The target is the PAS domain S-box protein from Niallia circulans.

Target sequence: MNVNDTPSLDFFRILVEHVSDWIWQLNEHWQFTYSNSIVEEILGYSSAEILGQSLFSYIKADEIPTLKTKLSTAKENNKTLYNMDFTMIHRNGYDVLIETNAKPIINSQNIAIGYSGINRDITLWKKNQERATITRYN

Starting Fv, numbered sequentially along each chain: VH: DVQLQESGPGLVKPSQSLSLTCSVTGYSIDDYPQWSWIRQFPGNKLEWMGYINVQDKTSFNPSLKSRFSITRDTSKNQFFLKLNSVTTEDTATYYCTRDSLDINAMGFWGQGTSVTVSS VL: DIQLTQTTSSLSASLGDRVTISCRASQDNNAIYNWYQQKPDGTVKLLIYYTTLLESGVPSRFTASGSGRDYSLAISNLEQEDIATYFCQQKLPPRNTFGGGTKLEIK

All structures and binding outcomes here come from computation, and none has been measured.

## VH K57D/VL Y50L

Of the parent sequence and this mutant, the parent is by far the better predicted binder. VH Lys57 in CDR-H2 hydrogen-bonds to the backbone of target Ala48, and VL Tyr50 in CDR-L2 rests against target Ile64. The mutant cannot be placed reliably, so it is unclear whether the charge reversal or the lost ring matters more.

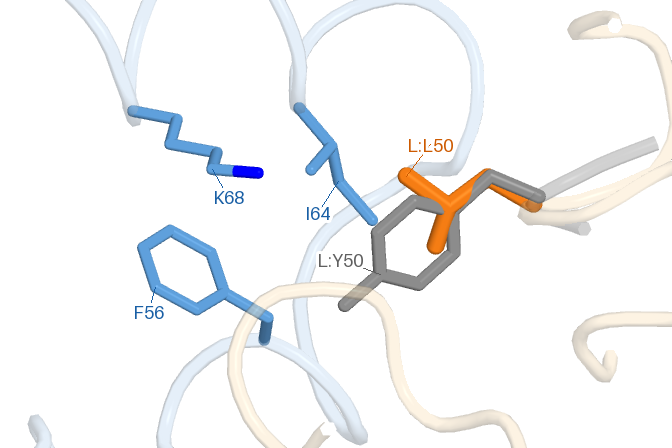
VL Y50L near target Phe56, Ile64 and Lys68, with the old side chain gray, the new one orange and the target blue. Here and below, any dashes link polar atoms that lie close in one sampled model; only those that persist from model to model count as bonds in the text.

## VL Y50R/P93R

Against the parent sequence, Y50R/P93R sharply lowers predicted affinity. VL Pro93 in CDR-L3 sits against target Ser57 and Tyr58, its backbone hydrogen-bonded to target Tyr45. Both swaps put long, charged side chains at largely nonpolar contacts, a plausible problem, though the mutant's pose is too uncertain to tell.

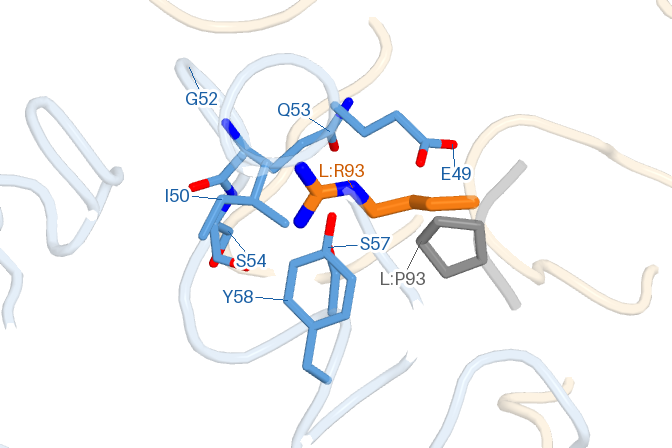
VL P93R laid onto the parent's pose, near target Gln53, Ser57 and Tyr58.

## VL P94W

The P94W mutant falls far short of the parent in predicted binding. VL Pro94 only grazes target Arg91, and no dependable pose emerges with tryptophan. Proline may be shaping CDR-L3, or the indole may simply not fit.

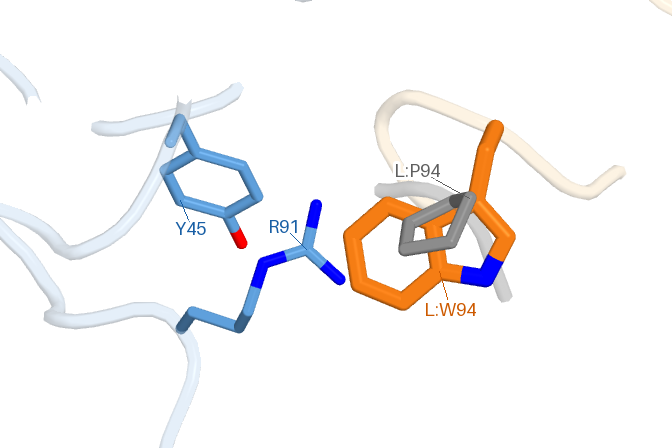
VL P94W beside target Tyr45 and Arg91.

## VH D102Y/VL R95K

Between this mutant and the parent, the prediction strongly favors the parent. The backbone of VH Asp102 in CDR-H3 hydrogen-bonds to target Lys68, and VL Arg95 bonds to the backbone of target Arg91. Lysine keeps arginine's charge but not its hydrogen-bonding geometry, while tyrosine trades charge for bulk. Without a reliable pose, neither can be singled out.

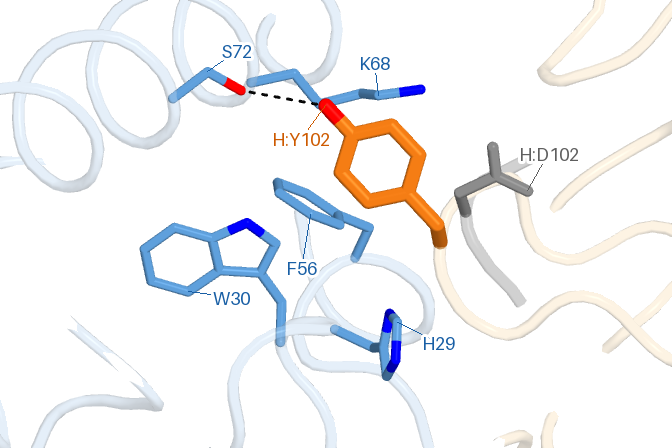
VH D102Y near target His29, Trp30 and Lys68.

## VH L101G/VL N30G

These swaps drop predicted affinity far below the parent's. VH Leu101 lies against target Gln31 and Ser54. VL Asn30 in CDR-L1 touches target Ile89 and hydrogen-bonds to Asp95 and the Gly93 backbone. Glycine removes both side chains and may loosen the loops, and the mutant finds no convincing placement.

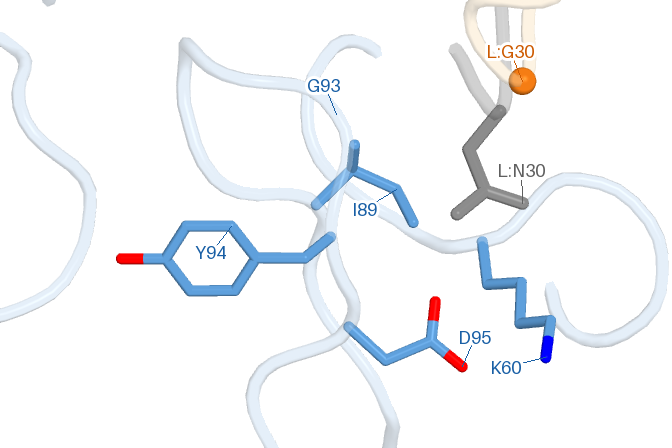
VL N30G near target Ile89, Gly93 and Asp95.

## VH K57V

Carrying K57V, the binder far outperforms the parent in predicted binding. VH Val57 gives up lysine's bond to the target Ala48 backbone and nestles against target Leu51. Nearby, VH Asn53 gains a hydrogen bond to that leucine's backbone and contact with target Gly52. A compact hydrophobe probably suits this patch better than a charge. This becomes the parent sequence.

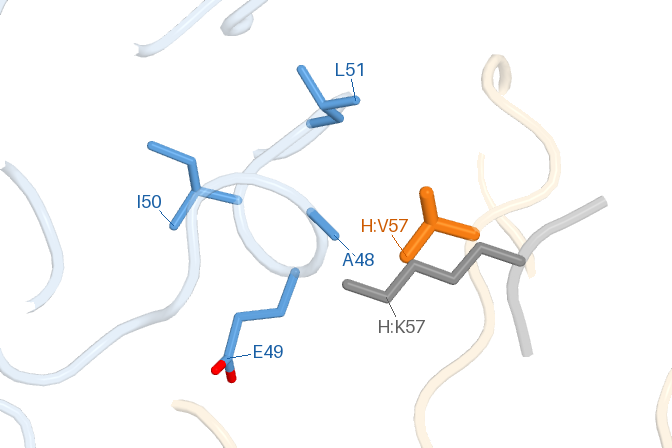
VH K57V beside target Ala48, Glu49 and Leu51.

## VH Y51T/VL N29D

The better predicted binder of this pair is the parent. VH Tyr51 both leans on and hydrogen-bonds to target Gln53, whereas the shorter threonine holds no steady contact. VL residue 29 just brushes target Ile89 and Gly93 either way. That points toward the lost tyrosine, although the swaps are not separated.

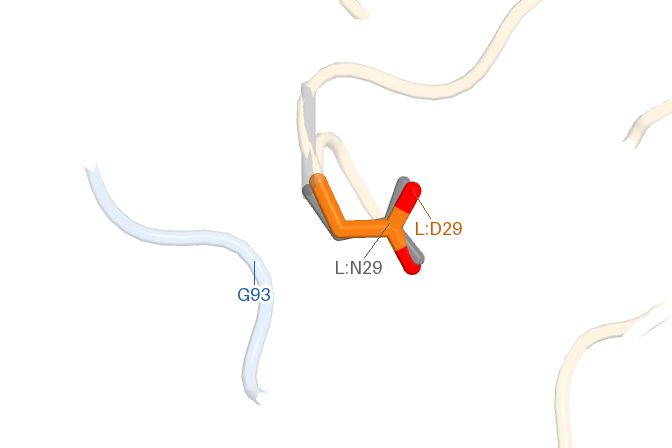
VL N29D near target Gly93.

## VH Y51P/V57K

Relative to the parent, Y51P/V57K greatly reduces predicted affinity. VH Pro51 loses target Gln53, and VH Lys57 trades the Leu51 contact for its old bond to the Ala48 backbone. A new salt bridge from VH Asp102 to target Lys68 does not compensate. Undoing K57V could explain much of the drop.

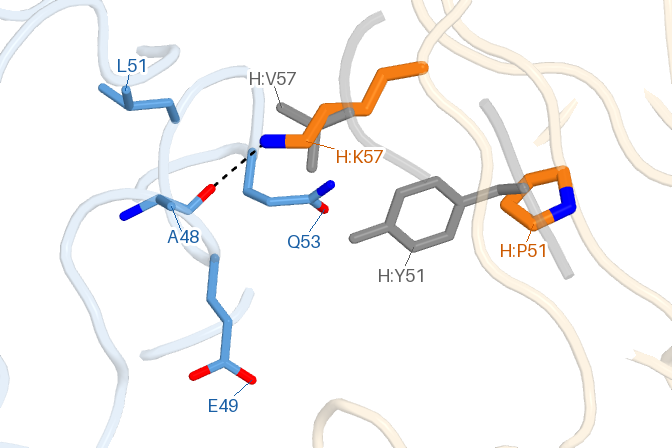
VH Y51P/V57K near target Ala48, Leu51 and Gln53.

## VH P33V/I103D

This mutant is predicted to outbind the parent. VH Val33 in CDR-H1 skims target Gln31 and Gly52, where proline had no steady contact, and VH Asp103 loses isoleucine's faint touch on target Lys68. These contacts explain little, but the pose shifts: VH Asn53 and Val57 pick up target Ala48, and VH Tyr32 moves from target His29 and Gln31 to Thr33. Both swaps carry forward.

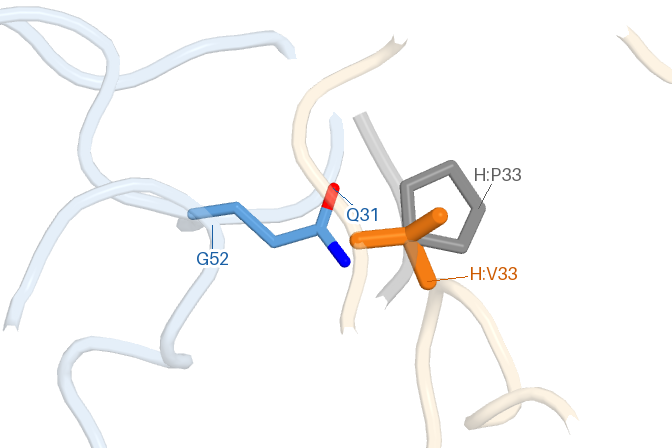
VH P33V near target Gln31 and Gly52, with the old binder laid onto the new pose.

## VH Q55A

Neither Q55A nor the parent is clearly the better predicted binder. VH residue 55 meets target Leu51 as either glutamine or alanine, so the amide seems dispensable. The pose shifts, exchanging some contacts for others, and the parent stays.

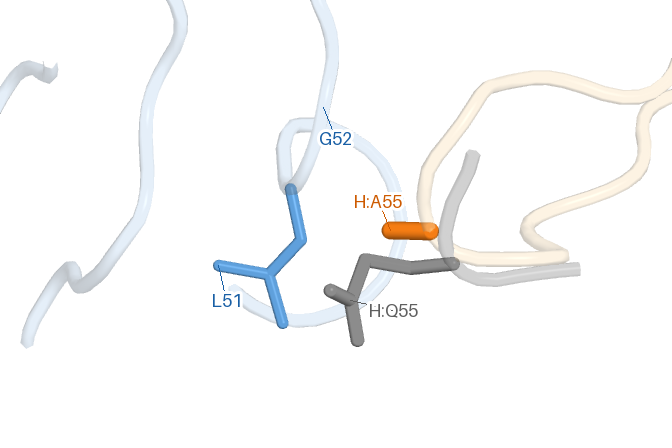
VH Q55A near target Leu51 and Gly52, with the old binder laid onto the new pose.

## VL P93R/P94A

With the parent as baseline, P93R/P94A lowers predicted affinity. VL Arg93 still reaches target Tyr45 and Tyr58, but loses Ser57 and bonds to Tyr45 through its side chain instead of its backbone. VL Ala94 brushes target Gln53 rather than Arg91. Removing both prolines may leave CDR-L3 less well organized.

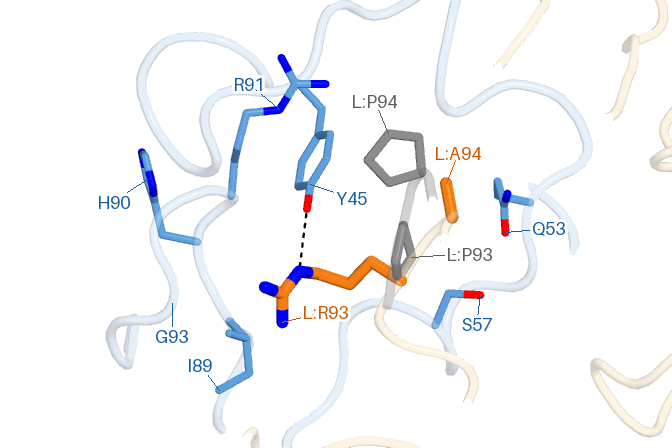
VL P93R/P94A near target Tyr45, Gln53, Ser57 and Arg91.

## VL P93L

The P93L mutant roughly matches the parent in predicted binding. VL Leu93 keeps the backbone bond to target Tyr45 and the contacts with Tyr45, Ser57 and Tyr58, and adds Gln53. Another aliphatic side chain can apparently do proline's job, but the swap is not kept.

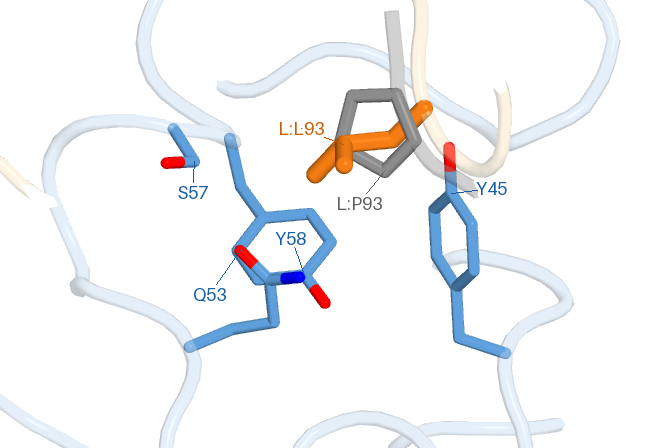
VL P93L among target Tyr45, Gln53, Ser57 and Tyr58.

## VH D102G/VL N30D

Compared with this mutant, the parent is much the stronger predicted binder. VH Asp102 now touches and hydrogen-bonds to target His29, which glycine exchanges for a backbone bond to target Ser54. VL Asp30 forms a salt bridge with target Lys60, but loses asparagine's bond to the Ala61 backbone and sits near the like-charged Asp95. Either that repulsion or the lost histidine contact could be costly.

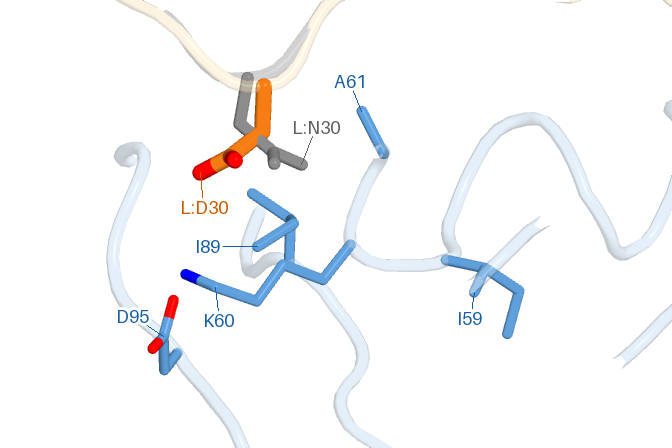
VL N30D near target Lys60, Ala61, Ile89 and Asp95.

## VH Q34I/Q55A

Q34I/Q55A raises predicted affinity above the parent's. VH Ile34 replaces a hydrogen bond to target Gln53 with close contact along Gly52 and Gln53, while VH Ala55 only skims target Ala48 and Leu51. VH Tyr51 gains a bond to target Gln53, and VH Ser100 one to target Gln31. Since Q55A alone was neutral, the snug isoleucine probably supplies the gain. This mutant is the new parent sequence.

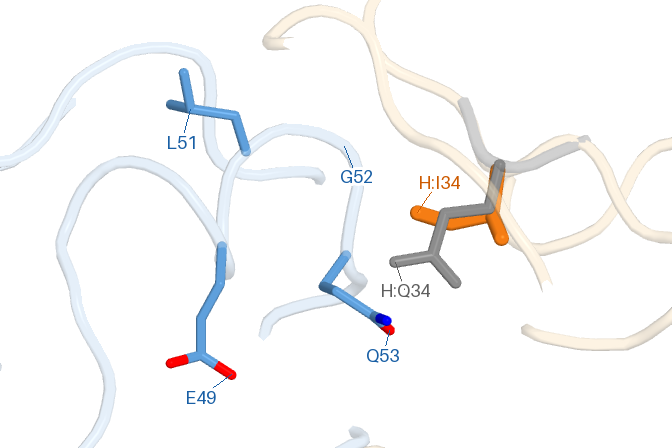
VH Q34I beside target Leu51, Gly52 and Gln53.

## VH S100L/VL P93Y

With these swaps, the binder lags far behind the parent in predicted binding. VH Ser100 hydrogen-bonds to target Gln31 and the Gly52 backbone; leucine has no hydroxyl and keeps no steady contact. VL Tyr93 adds target Gln53 and a bond to Glu49, but loses the backbone bond to Tyr45. The lost hydrogen bonds plausibly outweigh the gains.

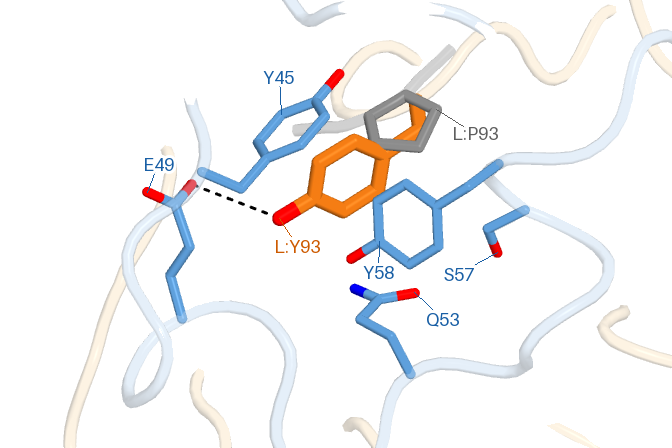
VL P93Y among target Tyr45, Glu49, Gln53, Ser57 and Tyr58.

## VH I34Y/A55L

Of this mutant and the parent, the prediction favors the parent by a wide margin. VH Tyr34 keeps target Gly52 and Gln53 and bonds to the Glu49 backbone, while VH Leu55 presses more fully on target Ala48 and Leu51. However, VH Tyr51 and Ser100 lose their bonds to target Gln53 and Gln31, and VH Val54 leaves Leu51. The added bulk may displace these neighbors.

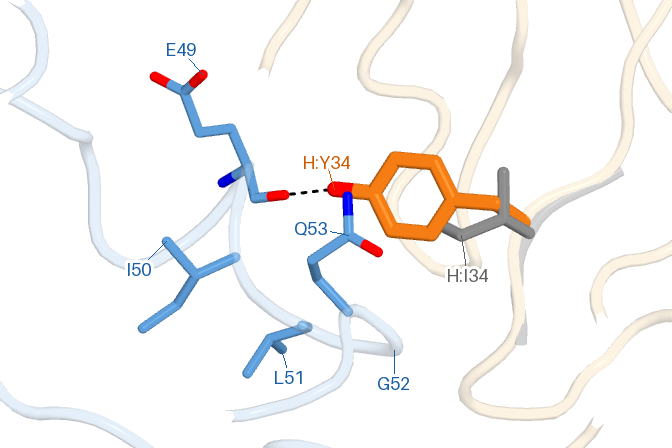
VH I34Y near target Glu49, Gly52 and Gln53.

## What the predictions favor

The best design carries VH P33V/Q34I/Q55A/K57V/I103D with VL unchanged. It has a confidently modelled interface and is predicted to bind far better than the starting Fv.

Its sequence: VH: DVQLQESGPGLVKPSQSLSLTCSVTGYSIDDYVIWSWIRQFPGNKLEWMGYINVADVTSFNPSLKSRFSITRDTSKNQFFLKLNSVTTEDTATYYCTRDSLDDNAMGFWGQGTSVTVSS VL: DIQLTQTTSSLSASLGDRVTISCRASQDNNAIYNWYQQKPDGTVKLLIYYTTLLESGVPSRFTASGSGRDYSLAISNLEQEDIATYFCQQKLPPRNTFGGGTKLEIK

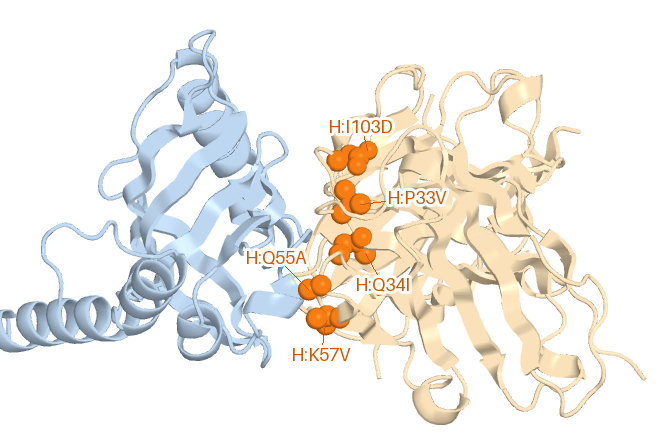
The final complex, with the target pale blue, the binder pale orange and the changed side chains as orange spheres.

Along the target's helix and loop from Ala48 to Gln53, the predictions favor compact hydrophobes: valine at VH 57, the clearest single gain, and probably isoleucine at VH 34. Alanine suffices at VH 55, and VH Val33 and Asp103 are supported only as a pair.

The favored design also keeps well-placed polar groups, with VH Tyr51 bonding to target Gln53, VH Asn53 to the Ala48 and Leu51 backbones, VH Ser100 to Gln31 and Gly52, and VH Asp102 to His29. On VL, it keeps Tyr50 against target Phe56, Ile64 and Lys68, neutral Asn30 by Ile89, and proline at 93 against Tyr45, Ser57 and Tyr58, where leucine does about as well.

The predictions argue against lysine at VH 57 and tryptophan at VL 94. On the weaker evidence of paired swaps, they also disfavor extra bulk at VH 34 and 55, arginine or tyrosine at VL 93, an acid at VL 30, and glycine at contacting loop positions.